A nanobody against a bacterial DUF433 domain-containing protein

The starting design is a 124-residue nanobody (VHH) that sits mainly against the helices of its target, a bacterial DUF433 domain-containing protein. Residues are numbered sequentially along each chain, not by an antibody scheme.

Target: MKSLDDHIEITSGICSGKPRIAGRRITVAHIAIWHERMGKCADEIAAEYDLTLADVYAALAYYFDHREEIDQSIQESEEFVKAFRQQTFSKLAEKLQEKRGN

Starting design: QVQLVESGGGLVQPGGSLRLSCAASGFFLLDSIMNWVRQPPGKGLEWVSAIVMVEGEPYYADSVEGRFTIIRDNDKKMVYLQMTSLKTEDTAVYYCARVDLETRNPEDFFLVPEGQGTQVTVSS

Here is the predicted structure of the unmutated complex.
Amino acid sequence: MKSLDDHIEITSGICSGKPRIAGRRITVAHIAIWHERMGKCADEIAAEYDLTLADVYAALAYYFDHREEIDQSIQESEEFVKAFRQQTFSKLAEKLQEKRGN
Amino acid sequence: QVQLVESGGGLVQPGGSLRLSCAASGFFLLDSIMNWVRQPPGKGLEWVSAIVMVEGEPYYADSVEGRFTIIRDNDKKMVYLQMTSLKTEDTAVYYCARVDLETRNPEDFFLVPEGQGTQVTVSS
């Protein structure tokens, strides 16, 4: 029988040390994105990613206890995706041509 | 080590369909932007499509939008490119490439192909 604390792990070198579901590479931030930003309900998330409902609710509880830091990490990733889109789709094709050298 | 293996190419007539596959290993797929790029004969590489794996949000080059669909399958560690209404100008070697959202390294924007690619030939 797991205690509530057993659902979340932080391990240096796994997912950059971000909080994640124990034994999985699914982070609390992933679950927060799916549930809070994309509107997936907990049982959809559990079914899609082969998690228990306890895993999903533990991740959401952890998220709300650490909301500021996890939201900042999500924002940093969103900014990186935006930079990729703004800089990439024509300019990287040109640079990729040079690097590939086929 | 990142490994990407492309497959599913072949010879097809204009108007035909193919589905390309990219088998991924050596990295956490959910923390990736996965891309398809292609190299037409005698030309440089051209970006085709991308998907932000965690959200499933797809993007397409104008030349393929409406004809190609990028599809993720995290359980099988696969990314697909469903191609329909194929044209002779779609003839190319197709590669998949990754941008890592965990490290957020801008050098990934070069979209360096890791695999050998898969040949698509559209010809009458």

Binder Phe28, Leu30 and Val54 cover a patch formed by target Arg25, His30 and Trp34. Binder Ile33, Val52, Val99, Leu101 and Phe109 gather around a hydrophobic helical face bearing target Phe80, Val81 and Phe84, while binder Val37, Leu45 and Leu111 meet target Leu96. All structures here are computed, and all outcomes are estimated from the modelled interface rather than measured. Each variant edits the binder and is compared with the baseline, the best design so far.

The predicted verdict on F28W+E102T is greatly reduced binding. In the baseline, Phe28 rests on target Arg25 and His30, and Glu102 meets target Ser16. The variant cannot be placed reliably, so the cost of a larger ring cannot be separated from that of a lost acidic side chain.

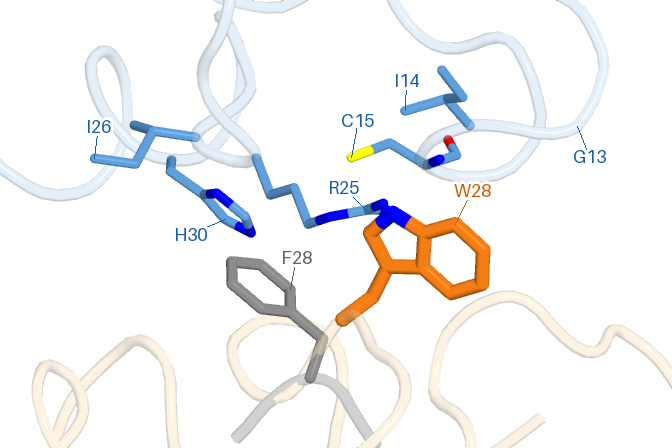
F28W beside target Arg25 and His30, with the old side chain in gray, the new one in orange and target residues in blue. Each close-up shows one of several predicted models, with close polar atoms joined by dashes; a bond that most other predictions lack is treated as absent in the text.

Consider V54W+R104Y, which is predicted to worsen binding sharply. Val54 fits against target His30 and Trp34, with a backbone hydrogen bond to the latter, and Arg104 forms a salt bridge with target Glu76. No dependable pose emerges, though crowding and the lost charge are both plausible causes.

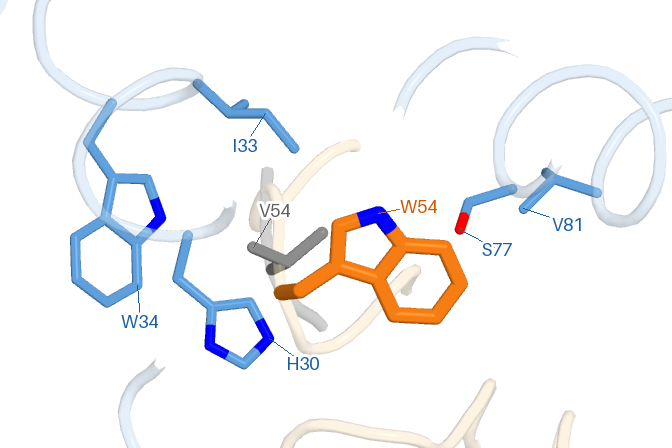
V54W near target His30, Ile33 and Trp34.

Under Y59V+F110I, the interface is expected to become much weaker. Tyr59 lies against target Arg85, and Phe110 against target Lys95. Both rings give way to smaller, branched side chains, but the variant's placement is too uncertain to show which loss matters.

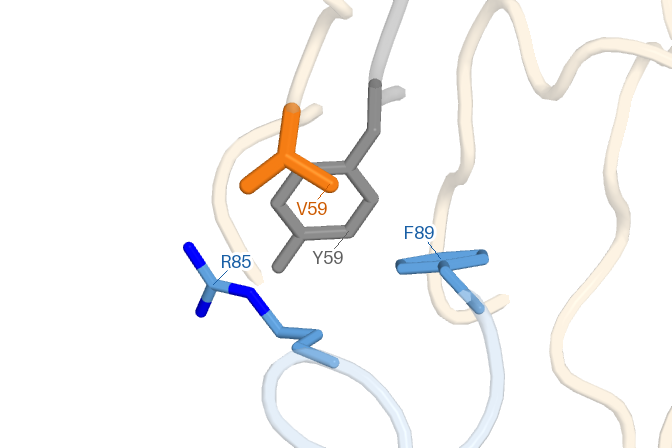
Y59V near target Arg85 and Phe89.

The computed verdict on F28R+V112Y is much poorer binding. Arginine puts a positive charge where Phe28 touches target Arg25, and tyrosine adds bulk where Val112 touches target Lys99. Repulsion or crowding may follow, although there is no trustworthy pose to confirm either.

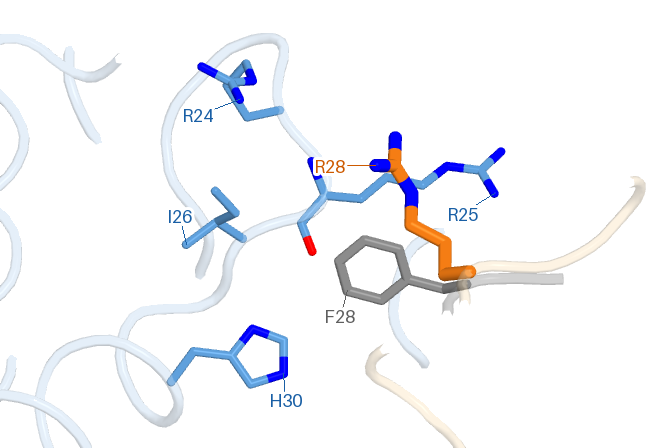
F28R laid onto the baseline pose, near target Arg24, Arg25 and His30.

Consider F28Y+L111G, which worsens predicted binding greatly. The ring facing target Arg25 and His30 gains only a hydroxyl, while the leucine that meets target Leu96 loses its whole side chain. The second is the more drastic chemical change, but the modelled complex is uncertain and neither edit is isolated.

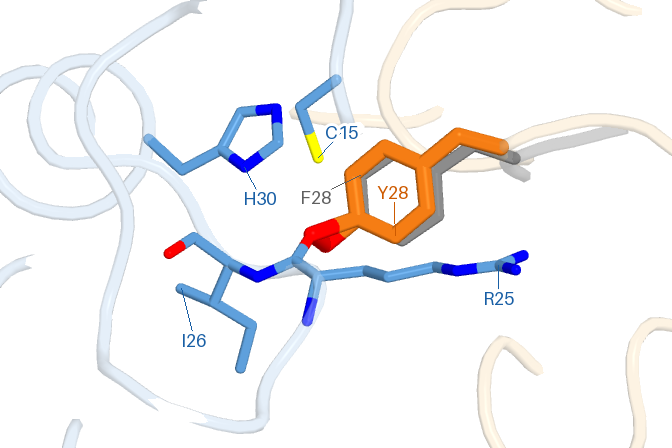
F28Y near target Cys15, Arg25 and His30.

Under F28Q+P106S, the modelled interface becomes weaker. Glutamine replaces the aromatic surface against target Arg25 and His30, and serine replaces a proline that only grazes target Phe80. Poorer packing or a looser loop could be responsible, but the new contacts cannot be established.

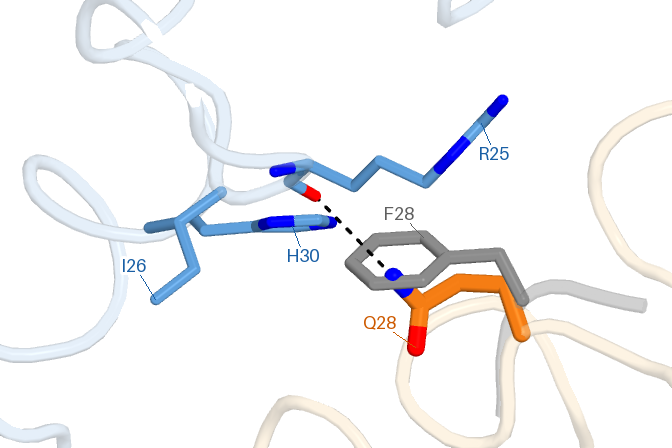
F28Q near target Arg25, Ile26 and His30.

The predicted verdict on V52I+V54W is sharply reduced binding. Val52 contacts target Val81, and Val54 contacts target His30 and Trp34. With both enlarged, the binder finds no convincing position. This second setback involving V54W suggests limited room there, although each comes with another edit.

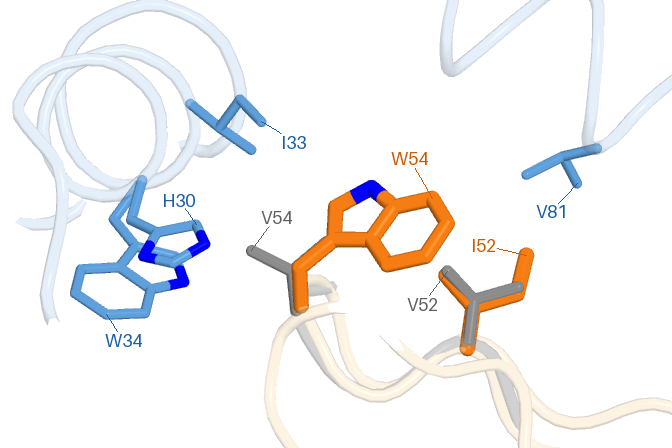
V52I+V54W laid onto the baseline pose, near target His30, Trp34 and Val81.

Consider E55T+N105S, which leaves predicted binding about the same. Glu55 leans on target Ile33 and Met38 but lies close to the like charge of target Glu78. Thr55 sheds that charge and most of the packing, effects that may cancel. Ser105, like the asparagine, only brushes target Phe80. Binder Val54 also loses target His30, and Leu111 loses target Leu96. The starting design remains the baseline.

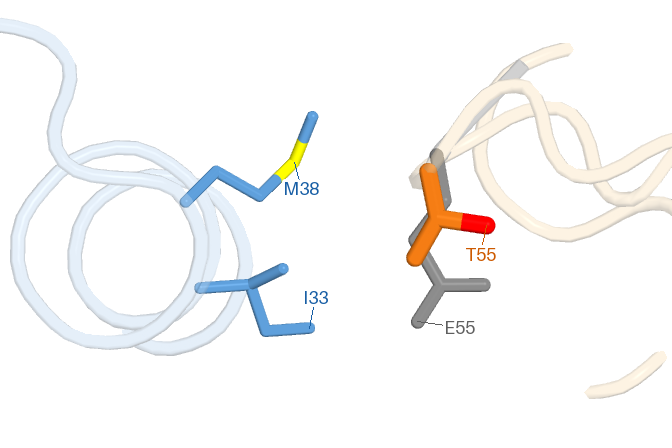
E55T near target Ile33 and Met38.

Under F109P+L111S, the interface is predicted to become weaker. Phe109 sits against target Phe84, and Leu111 against target Leu96. Both edits remove hydrophobic surface, and proline also constrains the backbone, but without a reliable pose these remain only possible causes.

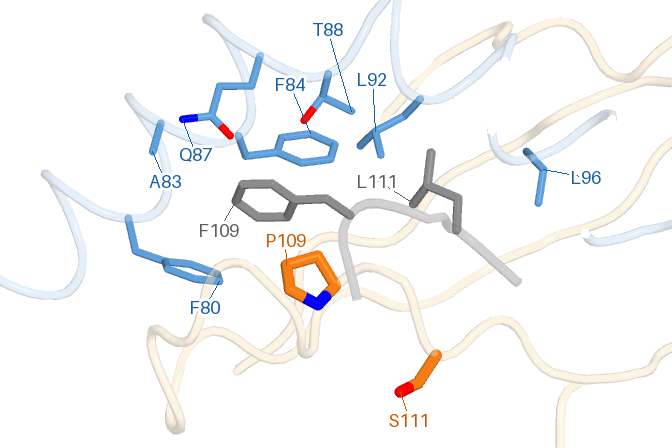
F109P+L111S laid onto the baseline pose, near target Phe80, Phe84 and Leu96.

The computed verdict on P106F+E107K is improved binding. Phe106 packs against target Phe80, which proline hardly reaches, while position 107 has no lasting contact before or after. The binder settles differently: its Ile33 gains target Val81, its Asn35 and Leu111 gain target Phe84, and its Leu45 and Leu111 leave target Leu96. Fuller coverage of the hydrophobic helix is a likely explanation, though the charge reversal may contribute. Both edits enter the baseline.

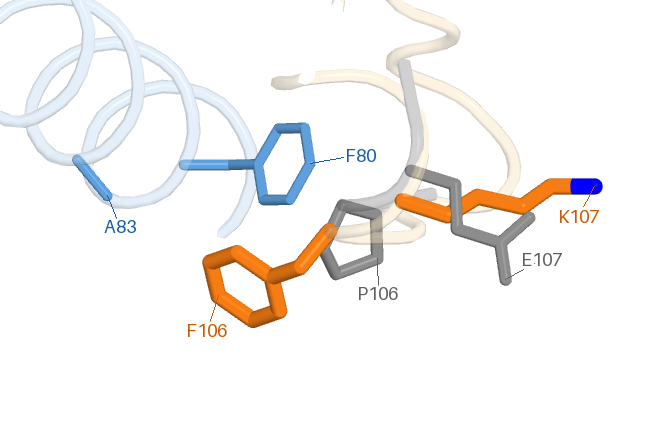
P106F+E107K near target Phe80 and Ala83.

Consider E57K+R104K, which is expected to improve binding. Position 57 makes no consistent contact with either side chain. Lys104 keeps arginine's hydrogen bond to target Ser77 and its packing against target Ser77 and Phe80, and stays near the like charge of target Lys18. It gives up the salt bridge to target Glu76 and a hydrogen bond to the backbone of target Ser73. Binder Phe28 also loses target Cys15, and binder Leu30 loses target His30. These losses do not explain the gain. Both edits are carried into the baseline.

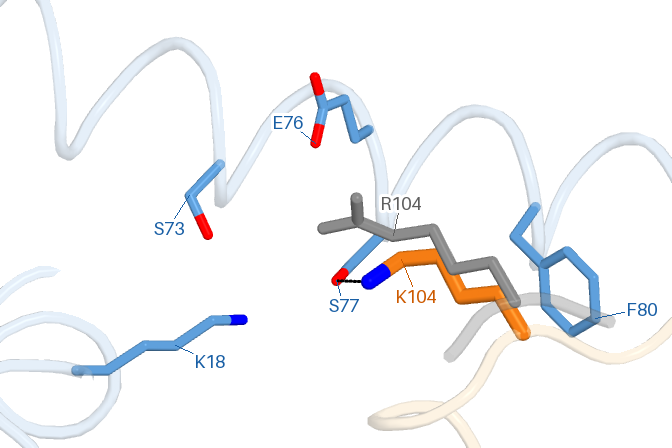
R104K near target Lys18, Glu76, Ser77 and Phe80.

Under F109L+L111F, the modelled interface becomes far weaker. Phe109 spans target Phe80, Ala83, Phe84 and Gln87, whereas leucine keeps only target Phe84. Leu111 also meets that ring, but Phe111 finds no stable partner. Elsewhere, binder Ala50 gains target Phe84 and binder Ile33 loses target Val81. Swapping the two side chains preserves overall hydrophobicity, so the loss probably reflects a poorer fit to the helix.

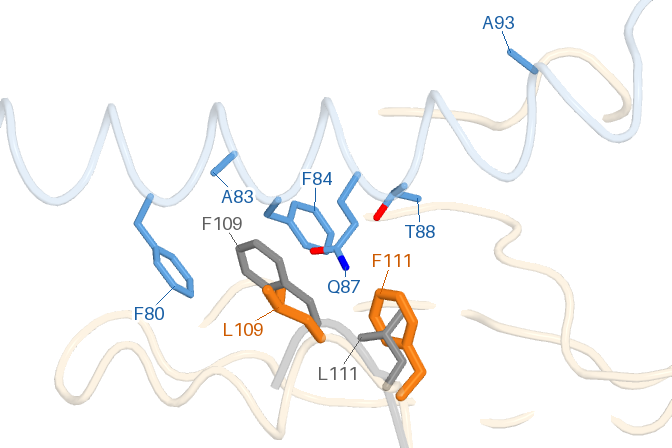
F109L+L111F near target Phe80, Ala83, Phe84 and Gln87.

The predicted verdict on E102L+N105R is greatly reduced binding. Glu102 hydrogen-bonds to both the side chain and the backbone of target Ser16. Leucine keeps the contact with target Cys15 but cannot make those bonds, and Arg105 loses asparagine's light touch on target Phe80. Binder Ile33, Val54 and Tyr59 gain some packing, while Leu101 loses target Val81 and Phe109 loses target Ala83 and Phe84. The missing polar anchor and the disturbed packing may both contribute.

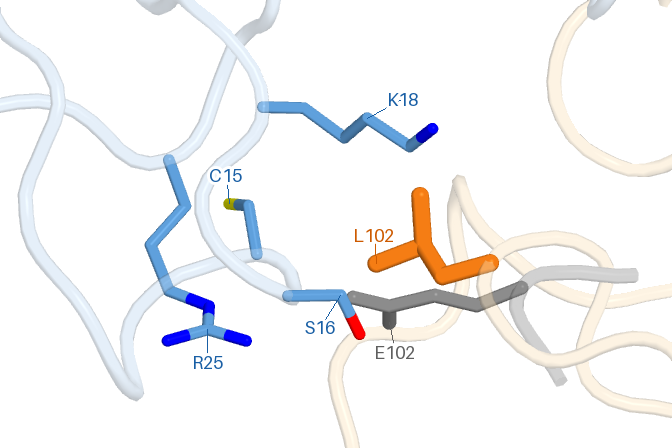
E102L near target Cys15, Ser16 and Lys18.

Consider F28H+Y59G, which leaves computed binding roughly unchanged. His28 keeps target Arg25 but not target His30, and Gly59 gives up tyrosine's contact with target Arg85. Binder Glu102 also loses its bond to the backbone of target Ser16. New contacts from binder Leu30 to target His30 and from binder Val54 to target Ile33 may compensate. Neither original ring appears essential in this setting, and the baseline stays as it is.

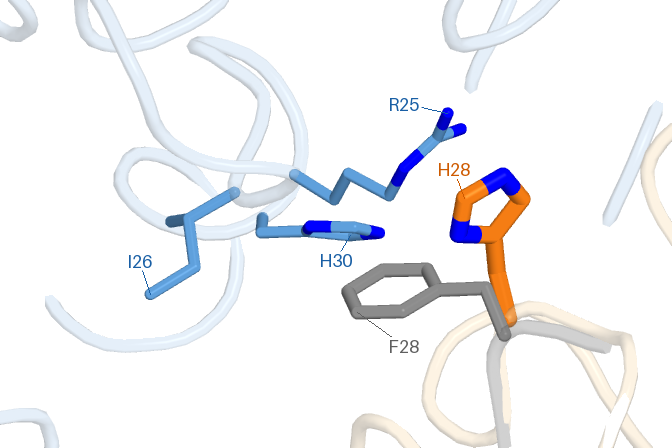
F28H near target Arg25, Ile26 and His30.

Under K104G+L111R, the interface is expected to become much weaker. Glycine loses lysine's hydrogen bond to target Ser77 and only skims target Phe80, while Arg111 fails to replace leucine against target Phe84. The binder moves and gains some packing elsewhere, but its Ile33, Leu101 and Phe109 lose target Phe84, Val81 and Ala83, respectively. Either edit could loosen the hold on this helix.

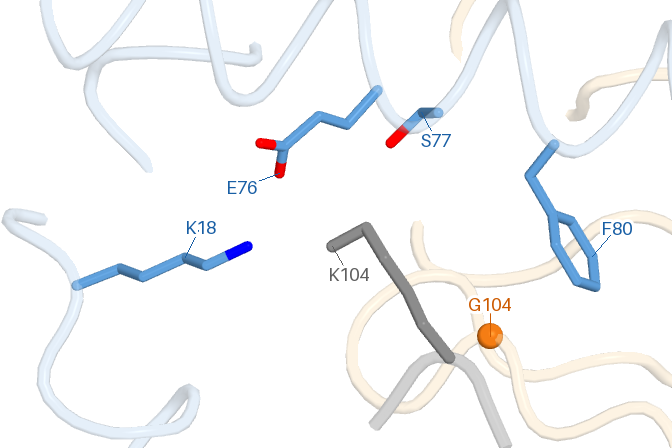
K104G near target Glu76, Ser77 and Phe80.

The computed verdict on D100M+N105W is far poorer binding. Asp100 and Asn105 each make only glancing contact with target Phe80. Larger hydrophobic side chains might distort the binder's loop, but the variant has no credible placement, so the contacts offer no explanation.

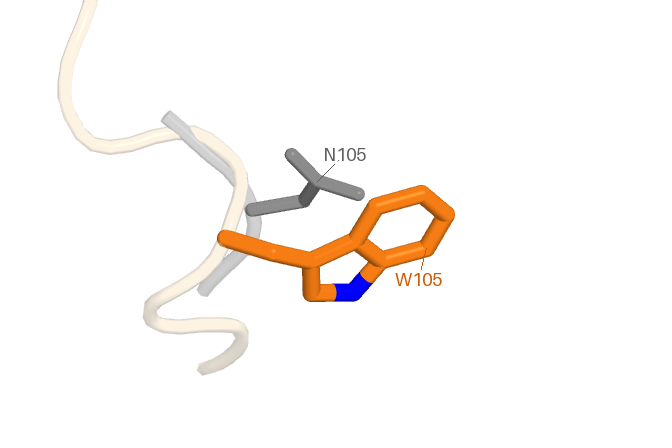
N105W laid onto the baseline pose, with no target residue close enough to be drawn.

The best design overall carries E57K+R104K+P106F+E107K. It is predicted to bind far better than the starting design, with moderate confidence in the modelled interface.

Final design: QVQLVESGGGLVQPGGSLRLSCAASGFFLLDSIMNWVRQPPGKGLEWVSAIVMVEGKPYYADSVEGRFTIIRDNDKKMVYLQMTSLKTEDTAVYYCARVDLETKNFKDFFLVPEGQGTQVTVSS

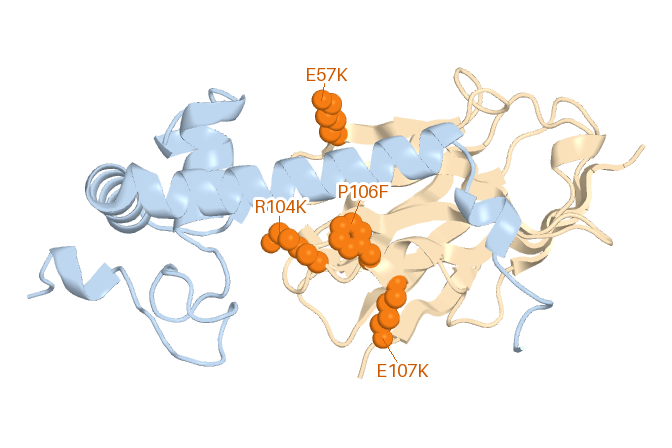
The whole final complex, with the target in pale blue, the binder in pale orange and the side chains that differ from the start as orange spheres.

The predictions favor a binder that covers target Phe80, Val81 and Phe84 with well-fitted hydrophobic side chains: aromatic at binder positions 106 and 109, and aliphatic at 33, 99, 101 and 111. Polar contacts border this core, from binder Glu102 to target Ser16, Lys104 to target Ser77 and Asp31 to target His30. A compact Val54 suits the patch at target His30 and Trp34. Phenylalanine at binder position 28 suits target Arg25, with histidine tolerated in one pairing. Lysines replacing glutamates at binder positions 57 and 107 accompany the predicted gains without touching the target consistently.

The predictions disfavor tryptophan at binder position 54, a smaller side chain at 109, replacement of Leu111, loss of the hydrogen-bonding side chains at 102 and 104, and added bulk at 100 and 105. Since every edit comes in a pair, these preferences for single positions remain inferences.